Q: The target is the DUF6973 domain-containing protein from Profundicola chukchiensis, possibly just one domain of it: MLFLLFSRPHLIPFIAFATLETMHISDKKFDDHSLDTKSNAYKHALWNILIAYHIQLFYRTPQEALNRTKRITDMHEECFKNKPEAEAMDLANNEIGRDIYLKAYEEFNRKPKKKILLQHLSAEQDSFIYLED

The starting design is a 94-residue minibinder: MSPYEELLELIEEVEEDEDIDVEEDKIDQLKESVELLKELEKENPEDKELNMFLKLILIGFAKALYKLIKDDPDAEKEKKKVKKFIKKYEKKYQ

Backbone model:
Amino acid sequence: MLFLLFSRPHLIPFIAFATLETMHISDKKFDDHSLDTKSNAYKHALWNILIAYHIQLFYRTPQEALNRTKRITDMHEECFKNKPEAEAMDLANNEIGRDIYLKAYEEFNRKPKKKILLQHLSAEQDSFIYLED
Amino acid sequence: MSPYEELLELIEEVEEDEDIDVEEDKIDQLKESVELLKELEKENPEDKELNMFLKLILIGFAKALYKLIKDDPDAEKEKKKVKKFIKKYEKKYQ
């Protein structure tokens, strides 16, 4: 994580902002139920959307922003290891978020507005991966 | 004047200077982002740790603005003001 961010320190404020924004939006959506598996799945997808959205400032293509986003969020999962099934769930929901950003970008052939990304995220809620016991 | 309003003014100066060649969507994103930082502090006025963190993010946004204009020979005035903003708030919060 530190090496990846050391070479691109200008991304750190935007990644931090995306993380704050993710928590803010998710807390409004789920009230005090933020610890359930649906809230966790939503947060992972949204986090990837917002990282890509904000770091797009520094990249020409959605693929470049999403590749960087994937490296950032994969590194987070490596640094904060969970049980294998929980990690697989988090990685899958991270990918769902990135796919939402890519589809919206390709649909409009330009950086999507945040409101559109949030609408697409809401429409994809049934696709989230979470463990049921 | 709040630090958020100071940076917003600098972003607007860059936007309004027709001699500066900067992408409109990048300027709009910075403005939107600074406005949201301001709203987050307004919603959480008592959270001192959060509000300090918001200031550090704001400095990062100012550095991004500087990066967008640093190679533009027509932005010398704006570069100086943005650099002064960065120095001022780095000294205050770092």

Where do they meet?

A: Binder helices 2 and 3 cover a largely hydrophobic helical face of the target, including F14, A16, F17 and L20. At its edge, binder K26, Q29 and E32 hydrogen-bond to target L57, H54, K111 and Y53. All structures and binding effects here come from computation, not measurement.

Q: With that design as the reference, evaluate L to R at binder position 36 plus I to F at 57: better, worse or equivalent?

A: A worse binder is predicted, with no reliable placement. Originally, L36 in helix 2 rests against target F17 and E21, and I57 in helix 3 against target A16 and F17. Either charge or bulk could disturb this greasy patch.

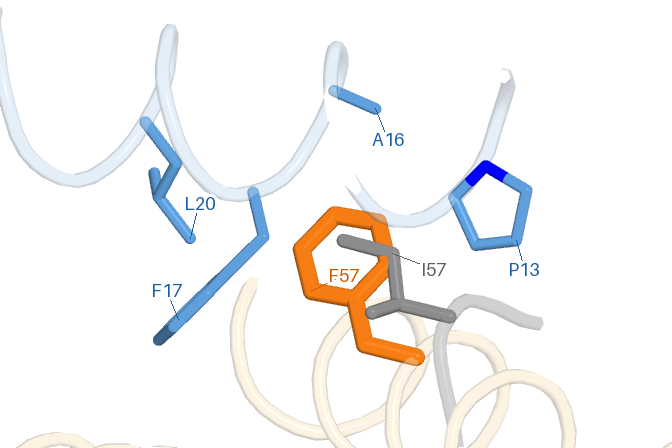
I to F at position 57 near target A16 and F17, with the old side chain gray, the new orange and target residues blue. Dashes in these pictures mark polar contacts in a single prediction; only those that persist from model to model count as bonds in the text.

Q: Is I to L at 57 plus A to M at 64 favourable?

A: No, it is predicted to be unfavourable, and the docking is uncertain. A64, in helix 3, sits against target F14. Methionine may crowd it, or leucine's different branching may fit poorly at 57.

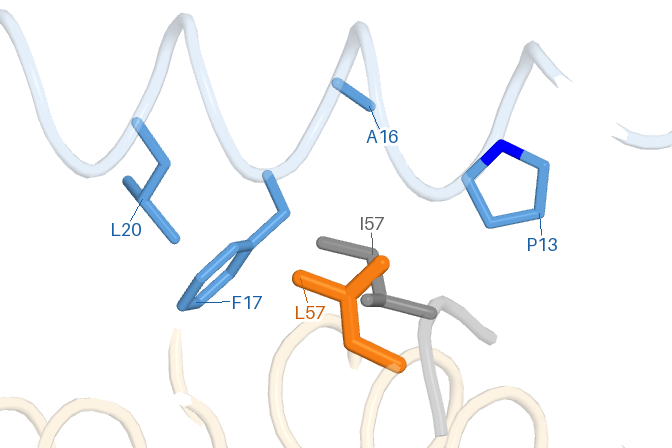
I to L at position 57, with target P13, A16, F17 and L20.

Q: Does K to E at 67 leave binding intact?

A: Yes, predicted binding is essentially untouched. K67, in helix 3, only grazes target H10 and F58, so there is probably little to lose when glutamate lets go. Binder L30 also loses target F14, and I57 loses target A16.

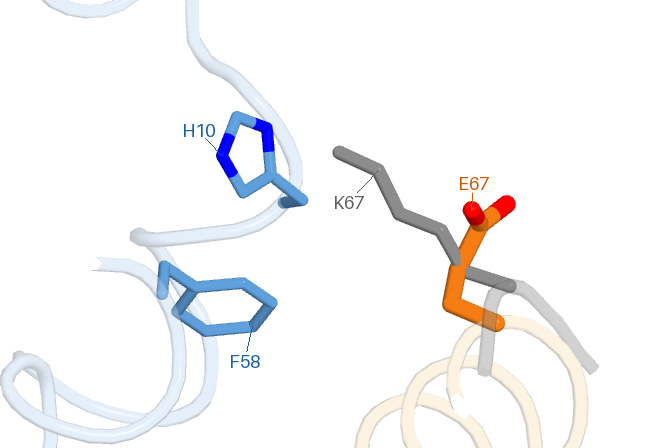
K to E at position 67, with target H10 and F58.

Q: Is binding preserved, improved or reduced by L to F at 36 plus I to Y at 57?

A: Reduced, in the prediction, and the binder finds no convincing position. Both aliphatic side chains against target F17 become larger rings, so either could be responsible.

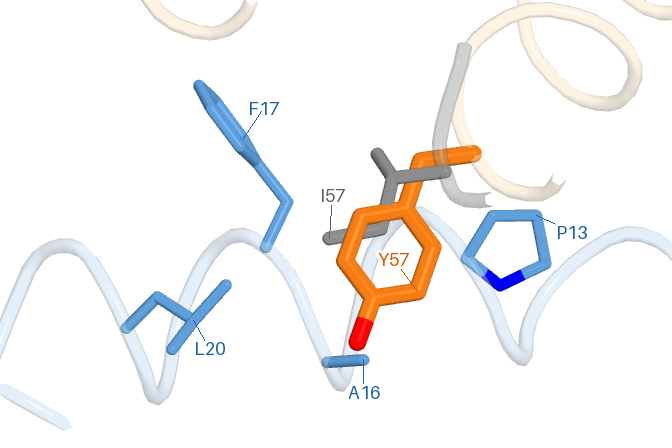
I to Y at position 57, with target P13, A16, F17 and L20.

Q: How does E to Q at 78 compare?

A: It is computed to be equivalent. Neither residue at this helix 4 position keeps contact with the target.

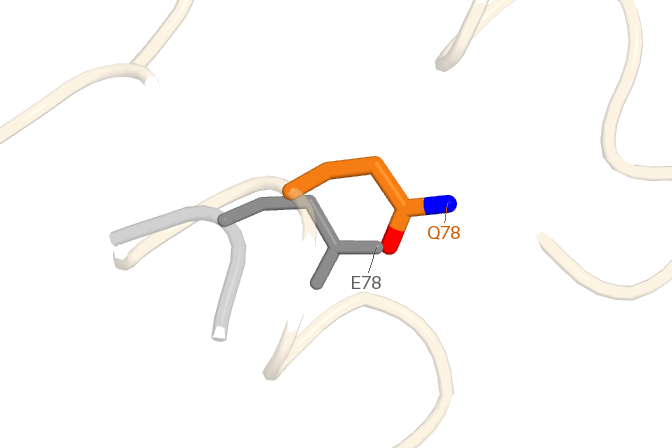
E to Q at position 78, with no target residue close enough to draw.

Q: Is K to R at 67 a favourable change?

A: Yes, the prediction is favourable, and this becomes the reference. Arginine settles against target H10 and F58, which lysine only brushes. Its flat guanidinium group plausibly suits those rings, outweighing the loss of binder I57's contact with target A16.

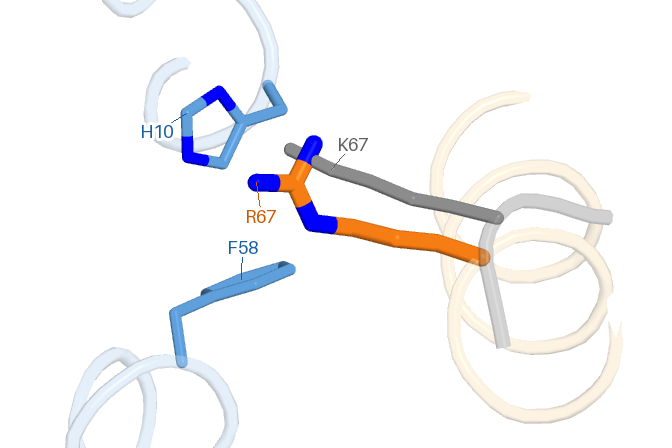
K to R at position 67, with target H10 and F58.

Q: Does binding survive E to Q at 32 plus R to I at 67?

A: No, predicted binding is badly impaired, with no dependable docking. E32, in helix 2, hydrogen-bonds to target Y53, and neutral glutamine may do so more weakly. Isoleucine lacks arginine's reach toward target H10 and F58. The effects cannot be separated.

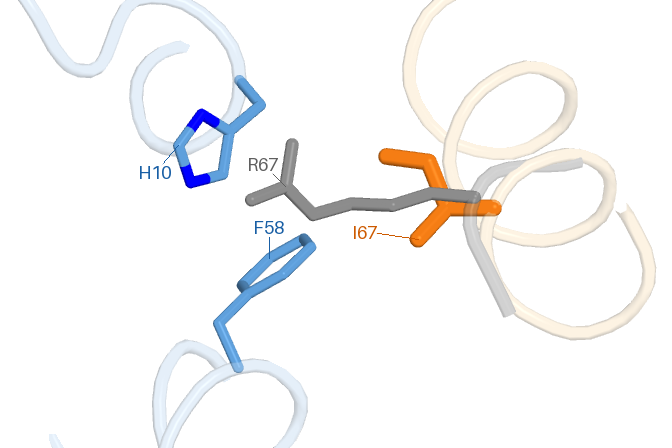
R to I at position 67, with target H10 and F58.

Q: What happens with M to F at 52 plus R to K at 67?

A: Predicted binding is greatly reduced, and the placement is unreliable. Lysine gives up arginine's fit against target H10 and F58, but the starting design docks with lysine, which casts suspicion on F52. M52, in helix 3, has no lasting target contact, so the contacts leave this unexplained.

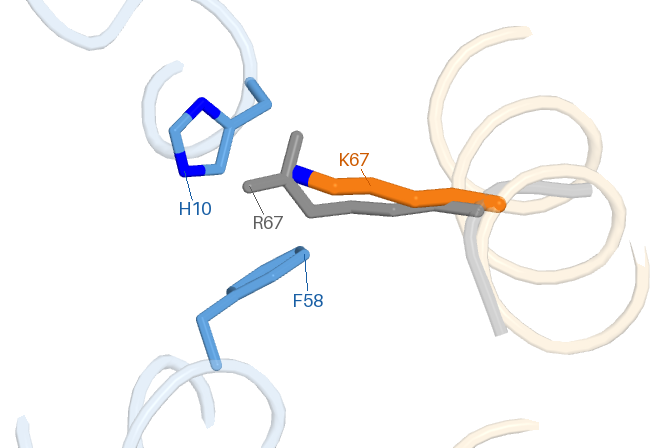
R to K at position 67, with target H10 and F58.

Q: Evaluate E to D at 24 plus L to M at 40.

A: A better binder is predicted, and both helix 2 substitutions enter the reference. Position 24 stays clear of the target. L40 meets target H24, whereas flexible methionine also reaches target L20, and binder I57 regains target A16. That points toward M40, though it is not tested alone.

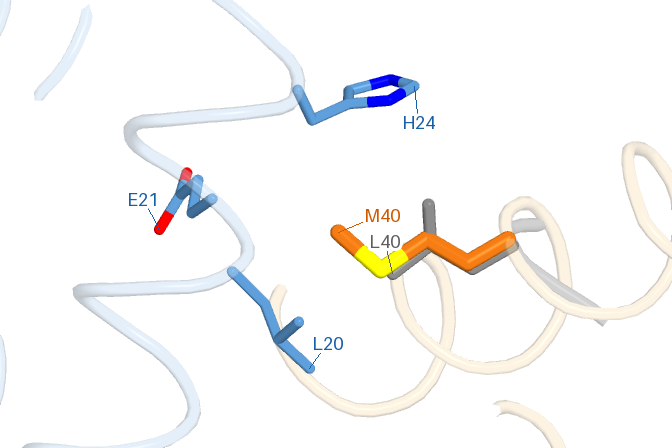
L to M at position 40, with target L20, E21 and H24.

Q: Is L to F at 36 plus F to M at 53 favourable?

A: Yes, favourable by prediction, and both join the reference. F36 keeps target F17 and E21 and adds H24. In helix 3, M53 only skims target L20, where F53 lay against A16 and L20. The broader ring at 36 may outweigh that loss, or the two may fit together. F36 is evidently acceptable here, so tyrosine at 57 looks the likelier problem in the earlier pairing.

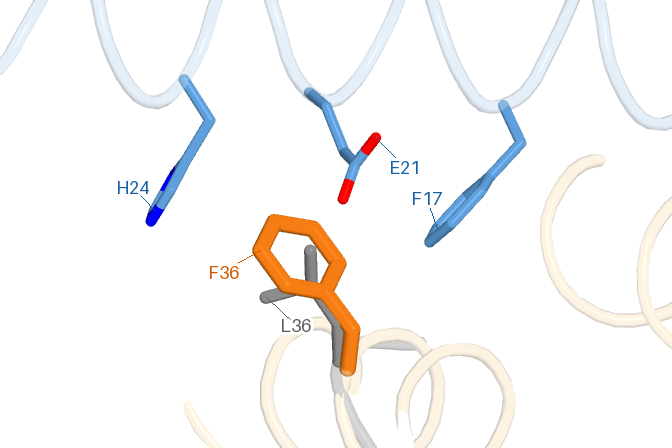
L to F at position 36, with target F17, E21 and H24.

Q: Does I to A at 57 leave binding intact?

A: No, it severely impairs predicted binding, leaving no trustworthy placement. Alanine probably cannot fill the space isoleucine occupies against target A16 and F17.

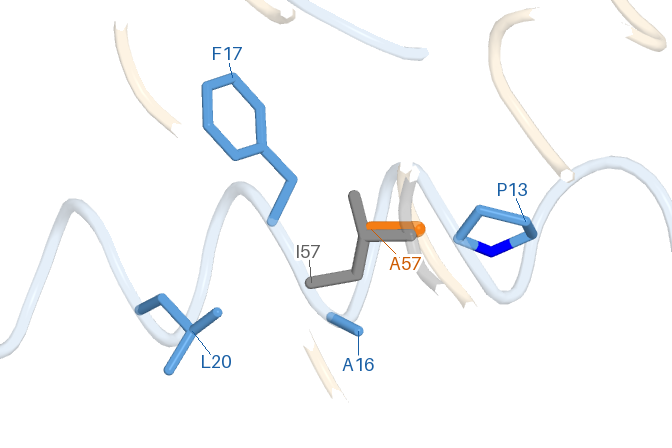
I to A at position 57, with target P13, A16, F17 and L20.

Q: Is binding preserved, improved or reduced by F to L at 61?

A: Sharply reduced, the prediction says. F61, in helix 3, touches target F14 and F17. Leucine keeps only F14, and binder L30 loses its hold on that residue. A ring seems necessary to span both.

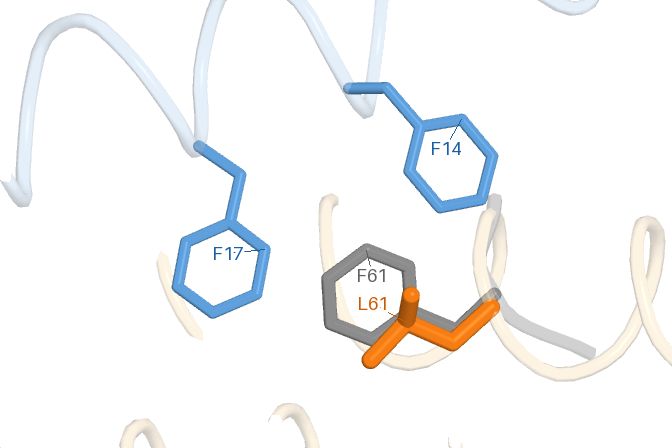
F to L at position 61, with target F14 and F17.

Q: Is D to E at 28 plus D to N at 74 better, worse or equivalent?

A: Equivalent, as modelled. Position 28 in helix 2 and position 74 in a loop form no persistent target contacts, before or after.

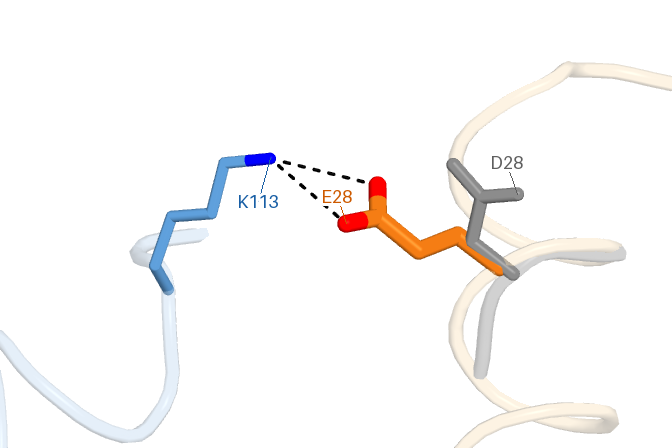
D to E at position 28, with target K113.

Q: Is F to L at 61 favourable alongside Y to E at 89?

A: No, it is predicted to be strongly unfavourable. Position 61 again loses target F17, and binder L30 loses target F14. Position 89, in helix 4, stays off the interface, and L61 alone already causes a large drop.

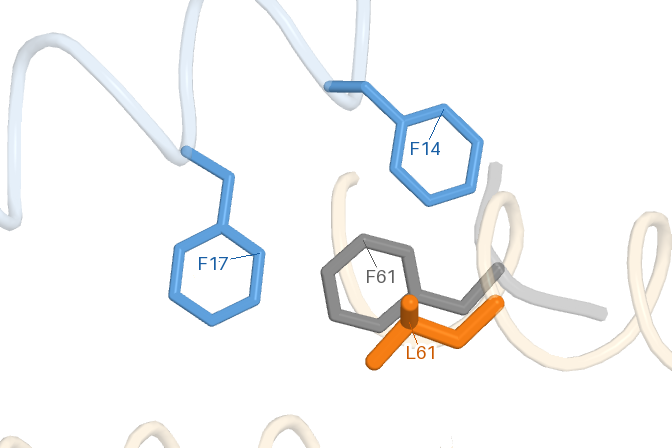
F to L at position 61, with target F14 and F17.

Q: Does binding withstand I to V at 57 plus A to S at 64?

A: No, predicted binding suffers heavily, and the docking is doubtful. Valine offers target A16 and F17 one carbon less, while serine puts a hydroxyl where alanine now nestles against target F14 and F58. Either could hurt.

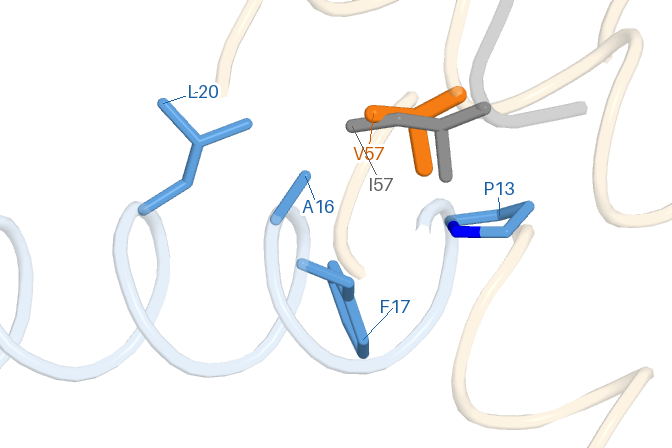
I to V at position 57, with target P13, A16, F17 and L20.

Q: What follows E to D at 5 plus L to M at 7?

A: Predicted binding is preserved. Both are conservative substitutions in helix 1, away from the target.

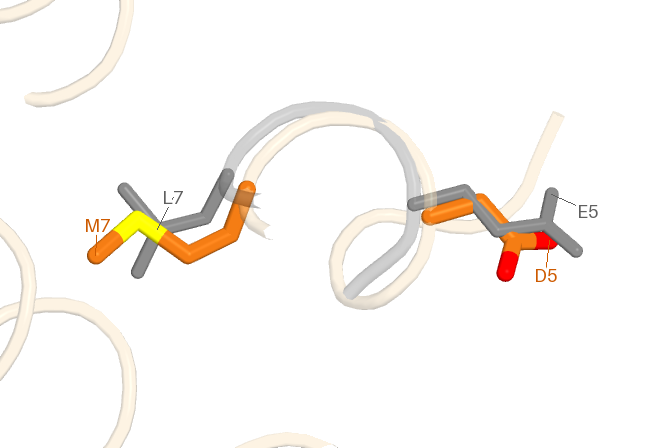
E to D at position 5 and L to M at position 7, with no target residue close enough to draw.

Q: Evaluate L to V at 37 plus G to T at 60.

A: A far worse binder is predicted. V37, in helix 2, still meets target F17, and T60, in helix 3, presses against target P13 and F14, which glycine only grazes. Binder F36 gains target I25, and binder E43 gains a hydrogen bond to target H24 and a salt bridge to K28. However, binder L30 loses target F14, I57 loses A16, and E32 loses its salt bridge to K114. Threonine may wedge the helices apart, or valine may be too short.

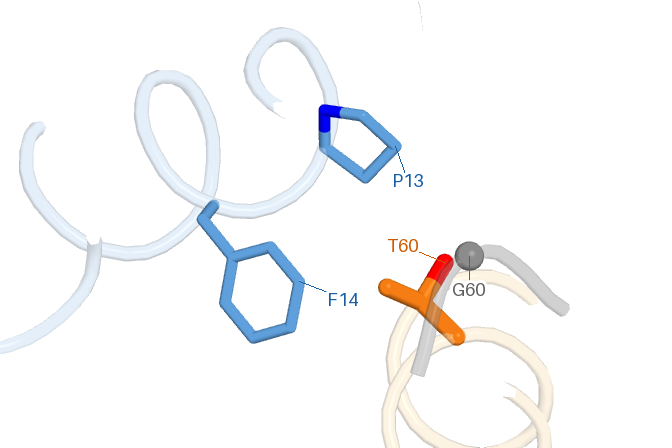
G to T at position 60, with target P13 and F14.

Q: Which design is best overall?

A: The one carrying D24, F36, M40, M53 and R67, predicted to bind far better than the start, with a confidently modelled interface: MSPYEELLELIEEVEEDEDIDVEDDKIDQLKESVEFLKEMEKENPEDKELNMMLKLILIGFAKALYRLIKDDPDAEKEKKKVKKFIKKYEKKYQ

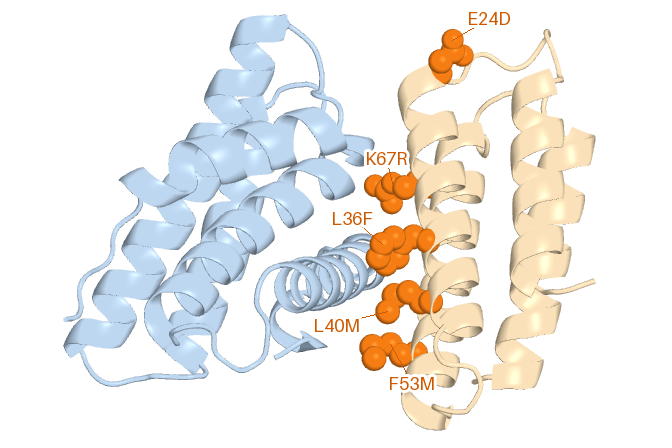
The final complex, with the target pale blue, the binder pale orange and side chains differing from the start as orange spheres.

Q: What does this target want from a binder?

A: The predictions favour close hydrophobic packing around target F14 and F17, supplied by binder L30, F36, L37, I57 and F61, with small A64 alongside. They favour isoleucine at 57, a ring spanning both target phenylalanines at 61, and arginine at 67 against target H10 and F58. F36 and the methionines at 40 and 53 are supported only within paired substitutions, and neither methionine is a firm contact in the final model. At the polar edge, binder Q29 bonds to target H54 and K111, and binder E32 to target Y53 and K114.

The predictions argue against shrinking 57 or 61 and, less certainly, against bulk at 52, 57, 60 or 64, charge at 36 and neutralising E32. Extra contacts appear to be a poor trade when they cost the central ones.